The target is glucosyl-3-phosphoglycerate phosphatase from Pseudomonadota.

Target sequence: MQLTRLFAIRHGETAWNRESRIQGQLDIPLNETGRWQAQRVALALRHEALAAIYSSDLSRARATAEPLAQALGLAVQTHAGLRERCFGVFQGHTWTELEQTHPEVVLAWKNRIPDYAPPGGESLLQLRERVEATFTELAARHPGQAIAVVAHGGVLDILYRTATRIDLQAPRAWAMANAAIHRLLWTADSGFALLSWGDTRHLEEADEAGPRDESAAA

Starting minibinder sequence: MEELIKKIREFLEEGRQMDAMRYVAELLKYKIPDLTERDEILDKLFEAFSDPEEFKKTVEEVLKDLE

All structures and binding effects described here are computed predictions, and none has been measured in a laboratory.

The binder's R22, in helix 2, hydrogen-bonds to the backbone of target F192 and rests against A193, but it also lies near the target's positively charged R165. Is the R22A variant predicted to bind the target worse?

Yes, worse, so the starting design remains the reference, the best design so far. The variant cannot be placed on the target with confidence. Alanine removes the pairing of like charges, but its methyl group cannot make the hydrogen bond, which probably matters more.

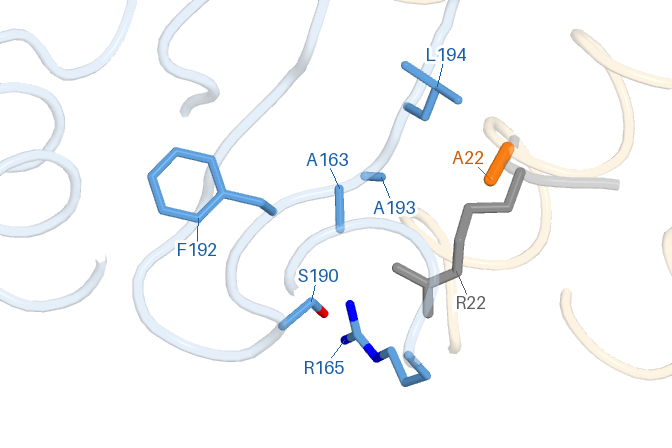
R22A, with the old side chain in gray, the new one in orange and target residues, including R165, F192 and A193, in blue. Only one of the repeated predictions is pictured each time, with dashes for its possible hydrogen bonds; the discussion ignores those that don't recur across predictions.

In helix 3 of the binder, L35 lies against target D199 and R201. What is L35H expected to do to binding?

It impairs predicted binding and is dropped. No reliable bound arrangement emerges, so the new contacts are unknown. A rigid, polar ring may fit against these side chains less easily than leucine does.

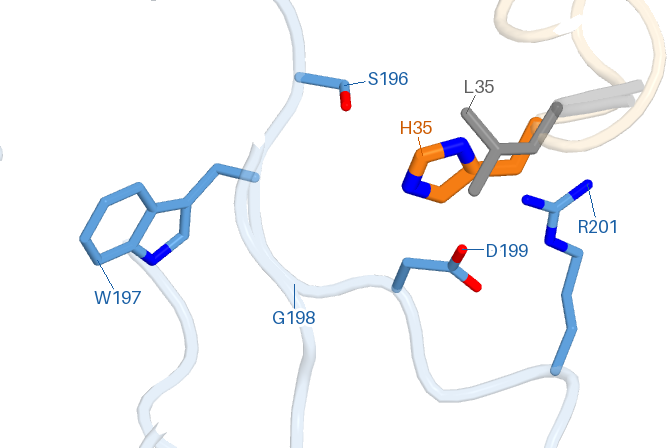
L35H beside target S196, D199 and R201.

Farther along helix 3, the binder's D43 forms a salt bridge with target R5. Does D43N hurt or help the modelled binding?

Neither, and the reference stays. N43 hydrogen-bonds to R5, while elsewhere binder A25 loses its contact with target L195. A neutral polar partner for the arginine appears to serve about as well as a charged one.

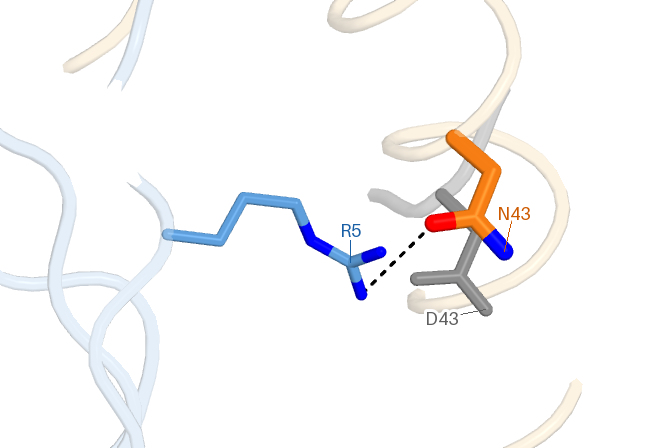
D43N with target R5.

D43E lengthens the same salt-bridging side chain by one carbon. Does it leave the binder binding better or worse than the reference?

Neither, as predicted binding looks about equal, and D43 is retained. E43 also forms a salt bridge with target R5. Together with the asparagine result, this suggests that the flexible arginine accommodates polar partners of different length and charge.

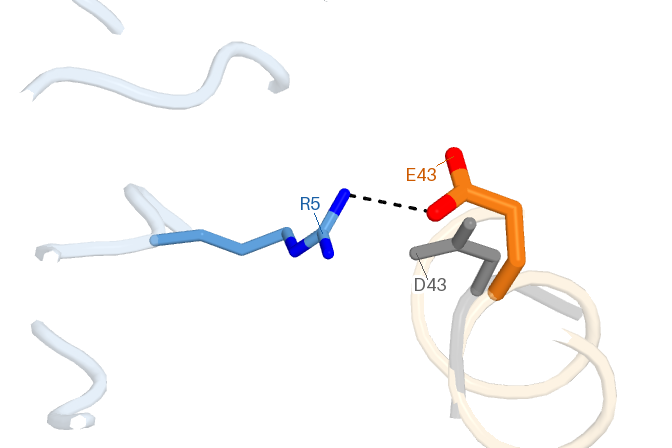
D43E with target R5, the old binder superimposed on the new pose.

R22D puts a negative charge near target R165, in place of the binder arginine that touches target A193 and bonds to the F192 backbone. What is the expected affinity change?

A large decrease, and the replacement is discarded. The variant has no dependable position on the target. Although an acid might attract R165, aspartate is short and cannot donate a hydrogen bond to a backbone carbonyl. Its charge may even be unfavorable near such oxygens.

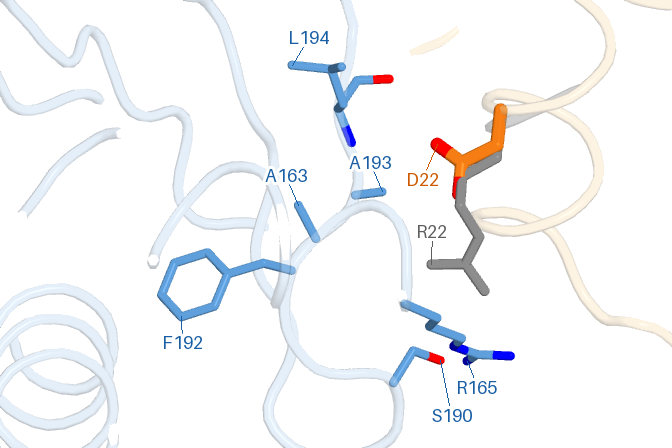
R22D overlaid on the earlier design's pose, near target R165, F192 and A193.

The binder's D39, in helix 3, lies against target R183 and forms a salt bridge with it, while sitting close to the target's acidic D199. Is the D39I variant expected to bind worse?

No, it is predicted to bind better, and it becomes the reference. I39 keeps the contact with R183 but has neither the salt bridge nor the charge conflict with D199. Relief of that repulsion, along with nonpolar contact against the arginine, plausibly outweighs the lost ion pair.

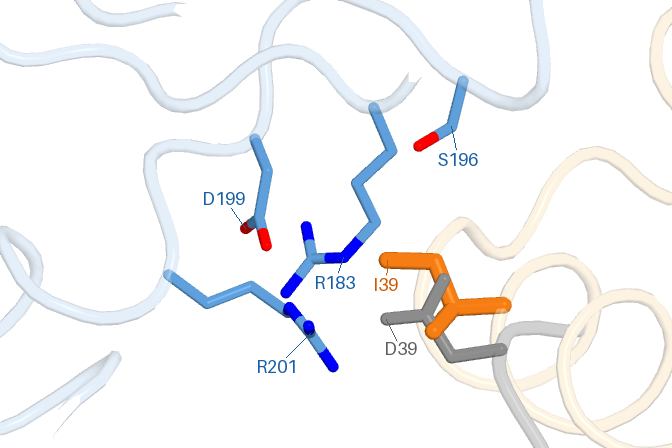
D39I among target R183, S196, D199 and R201.

L42, in the binder's helix 3, makes a hydrophobic contact with target L195. What does L42N do to the binding of this new reference?

It leaves predicted binding essentially unchanged and is not adopted. N42 still touches L195, although binder M21 no longer does. The position seems to depend little on having a hydrophobic side chain.

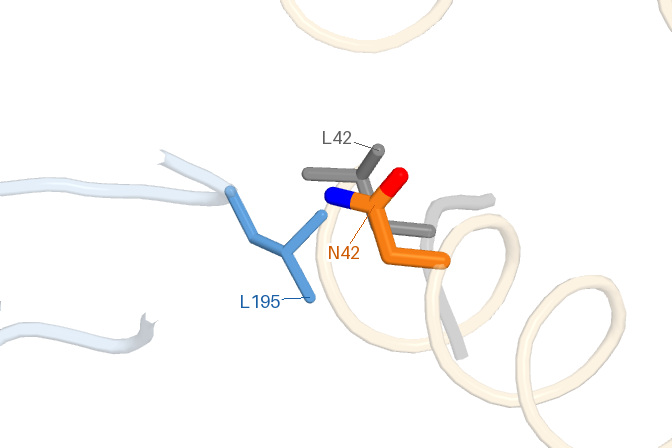
L42N next to target L195.

The binder's F46, also in helix 3, sits against L3, R5 and L185 on the target's strands. Does F46W hurt or help?

It hurts predicted binding, so the reference is unchanged. W46 reaches the same target residues, but binder F49 loses its contact with target M1. The larger ring may crowd this patch and shift its neighbor in the helix.

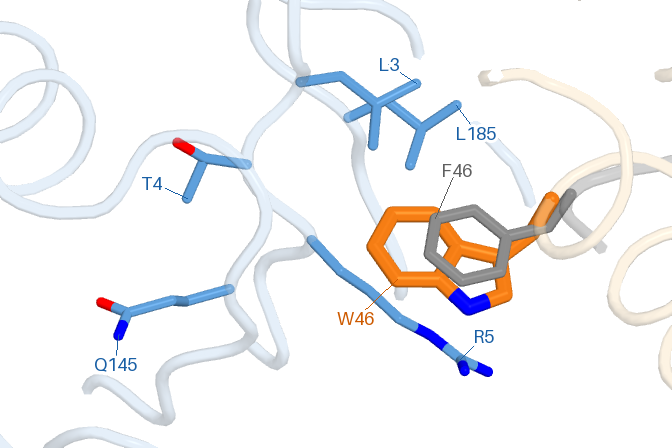
F46W with target L3, R5 and L185.

T36, in the binder's helix 3, hydrogen-bonds to target R201. Does T36S leave binding better or worse than that of the reference?

Neither, since the two are computed to bind about equally, and T36 stays. Serine keeps the hydroxyl group and the hydrogen bond, so threonine's methyl group apparently adds little.

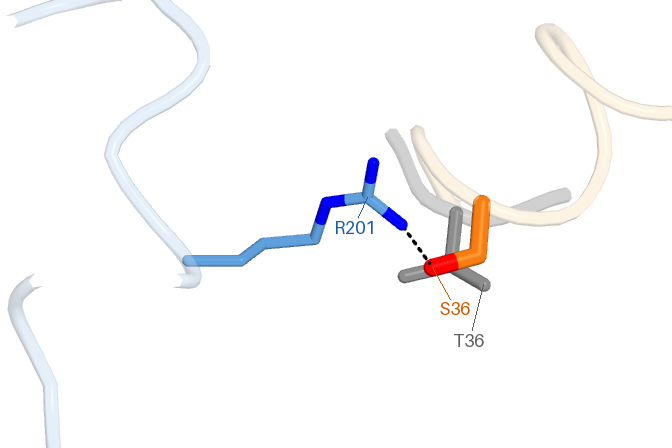
T36S with target R201.

I39V trims one carbon from the binder isoleucine that rests on target R183. What change in affinity is expected?

A decrease, so I39 is kept. V39 still touches R183, and the contacts alone do not explain the difference. Valine offers less nonpolar surface and is less favorable in a helix, and either could matter. Since both residues are neutral, charge is evidently not the only consideration here.

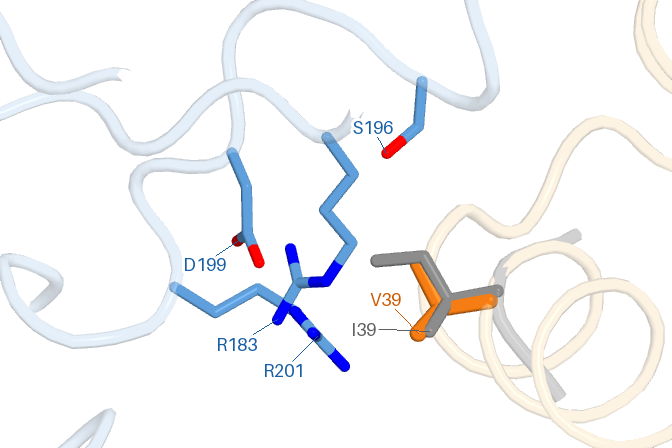
I39V among target R183, S196, D199 and R201.

In the current reference, binder R22 hydrogen-bonds to the backbones of both target S190 and F192, touches A193 and remains near R165. Is the R22W variant predicted to bind worse?

Yes, far worse, and R22 stays. The modelling finds no convincing complex. Tryptophan supplies bulk, but its rigid ring probably cannot reproduce arginine's reach and hydrogen bonds. With small, acidic and aromatic replacements all faring worse, those backbone bonds are the likeliest common loss.

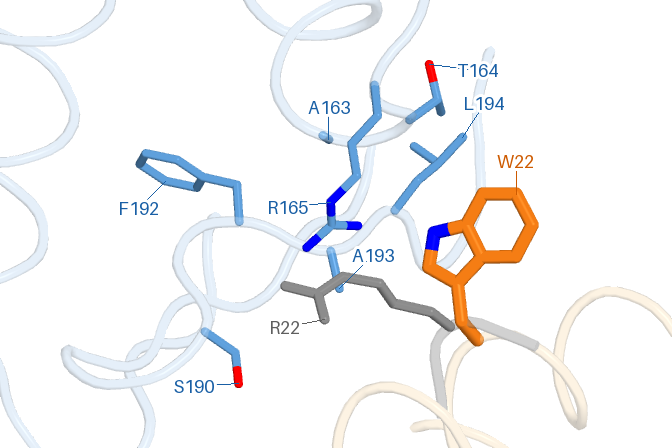
R22W near target R165, S190, F192 and A193.

The binder's F49, in helix 3, leans on target M1 and L3. What is F49L expected to do to binding?

It greatly impairs predicted binding and is rejected. The variant's placement is too uncertain to reveal new contacts. Leucine is hydrophobic too, so the loss suggests that this patch needs the reach or broad, flat face of the phenyl ring.

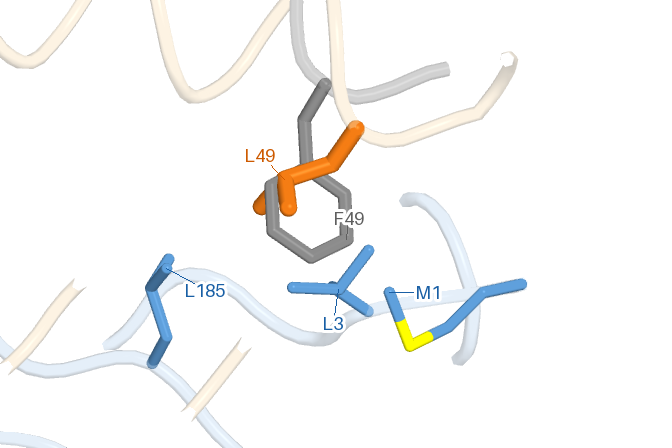
F49L with target M1, L3 and L185.

F46I puts a smaller, branched side chain where the binder's phenylalanine meets target L3, R5 and L185. Does it hurt or help?

It helps predicted binding greatly, and this design, carrying D39I/F46I, becomes the reference. I46 touches the same target residues, and binder F49 gains a contact with target T187. A compact side chain may let the helix settle more snugly on the strands, which would also fit the poorer result with tryptophan.

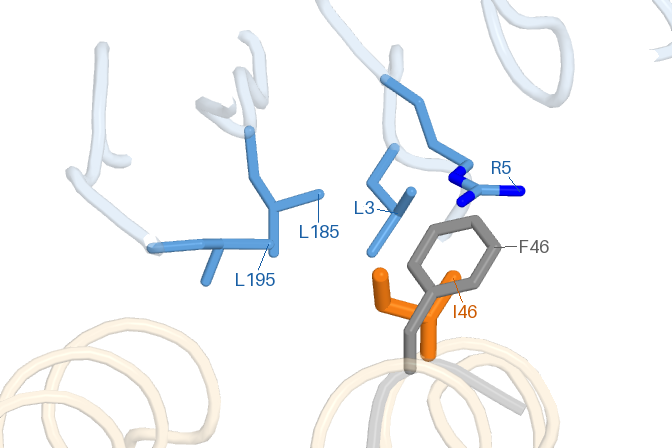
F46I with target L3, R5, L185 and L195.

L35M exchanges the binder leucine lying against target D199 and R201 for an unbranched side chain. Does it leave binding better or worse than that of the reference?

Neither, as the predictions are about level, and L35 is retained. M35 contacts both of the same residues. Unlike histidine, methionine is flexible and nonpolar, which probably lets it fill leucine's role.

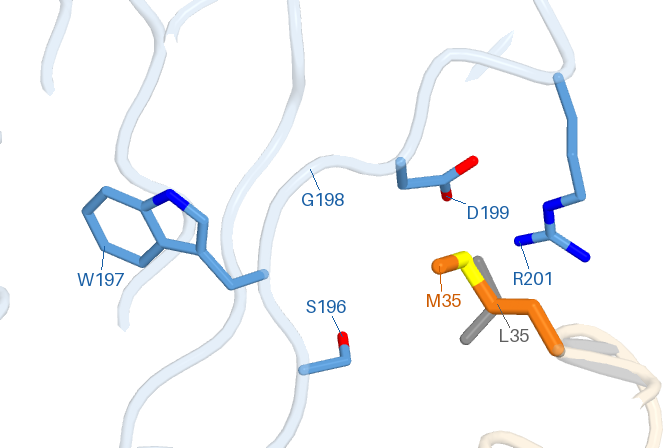
L35M beside target S196, D199 and R201.

T36G removes the binder side chain that hydrogen-bonds to target R201. What is the expected affinity change?

None to speak of, and the reference stands. G36 only grazes R201, and the hydrogen bond is gone. Since threonine, serine and glycine fare alike, that bond seems to contribute little, perhaps because water can satisfy the arginine just as well.

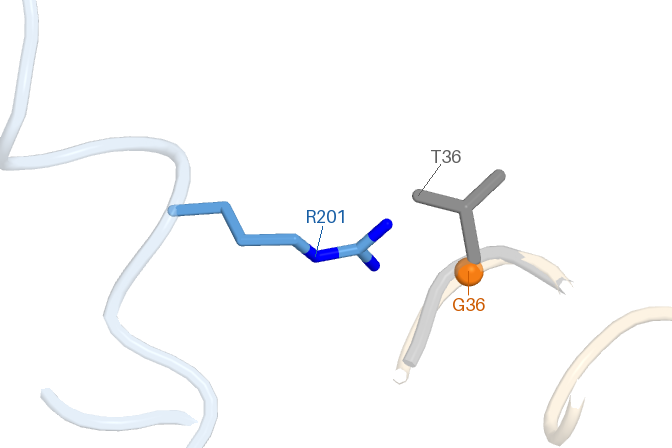
T36G with target R201.

L35P places proline in the binder's helix 3, where leucine contacts target D199 and R201. Is this variant expected to bind worse?

Yes, its predicted binding is weaker, and L35 stays. P35 touches R201 but no longer reaches D199. The short ring probably covers less of the target than leucine or methionine does, and its constrained backbone may also disturb the helix.

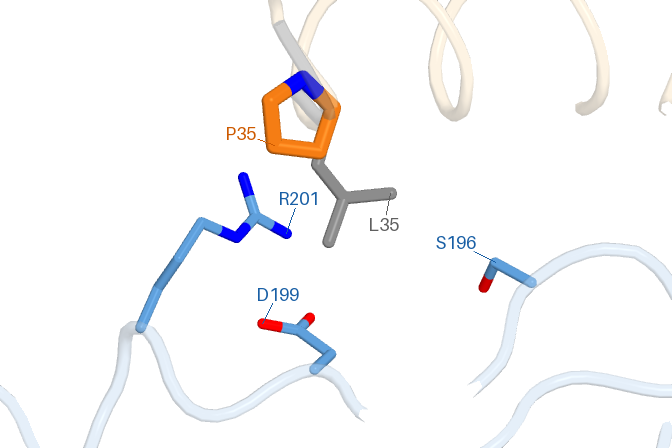
L35P beside target S196, D199 and R201.

Binder L42 still rests against target L195 now that I46 sits one helical turn away. In this setting, does L42N leave binding better or worse?

Neither, with predicted binding again about equal, so L42 is kept. N42 maintains the contact with L195. The same outcome beside either F46 or I46 supports the inference that this position tolerates a polar side chain of similar size.

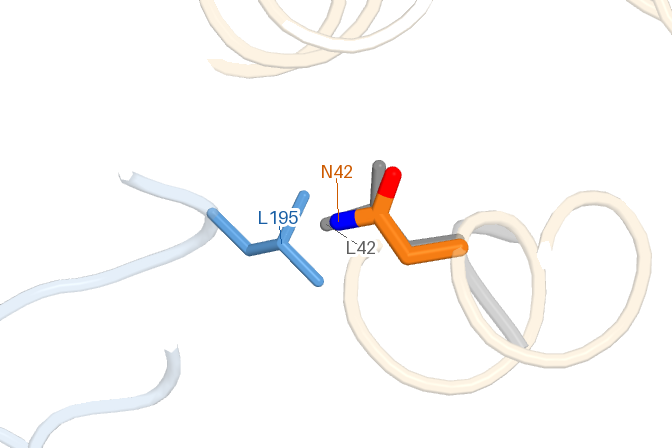
L42N next to target L195.

The best design overall carries D39I/F46I. It is predicted to bind far better than the starting design, and its interface is modelled with confidence.

Final sequence: MEELIKKIREFLEEGRQMDAMRYVAELLKYKIPDLTERIEILDKLIEAFSDPEEFKKTVEEVLKDLE

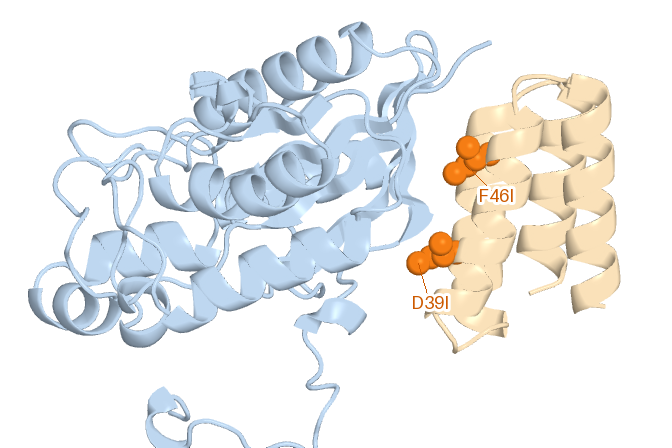
The whole final complex, with the target in pale blue, the binder in pale orange and the side chains that differ from the start as orange spheres.

Against this target, the predictions favor a binder that lays well-fitted nonpolar side chains across the strands and hydrogen-bonds to their backbone. In helix 2, they favor arginine at position 22, bonding to target S190 and F192 despite the nearby R165. Binder M18, M21 and A25 cover the surrounding surface, including target L185 and L195, though their importance is untested.

In helix 3, the preferred residues are isoleucine at 39 against target R183, isoleucine at 46 against target L3, R5 and L185, and phenylalanine at 49 against target M1, L3 and T187. Position 35 suits leucine or methionine, which reach both D199 and R201 on the target. Other binder positions are more forgiving: 36 accepts serine or glycine, 42 accepts asparagine, and 43 accepts asparagine or glutamate, all without predicted gain.

The predictions argue against alanine, aspartate or tryptophan at 22, histidine or proline at 35, aspartate or the shorter valine at 39, a bulky aromatic ring at 46, and leucine in place of the ring at 49.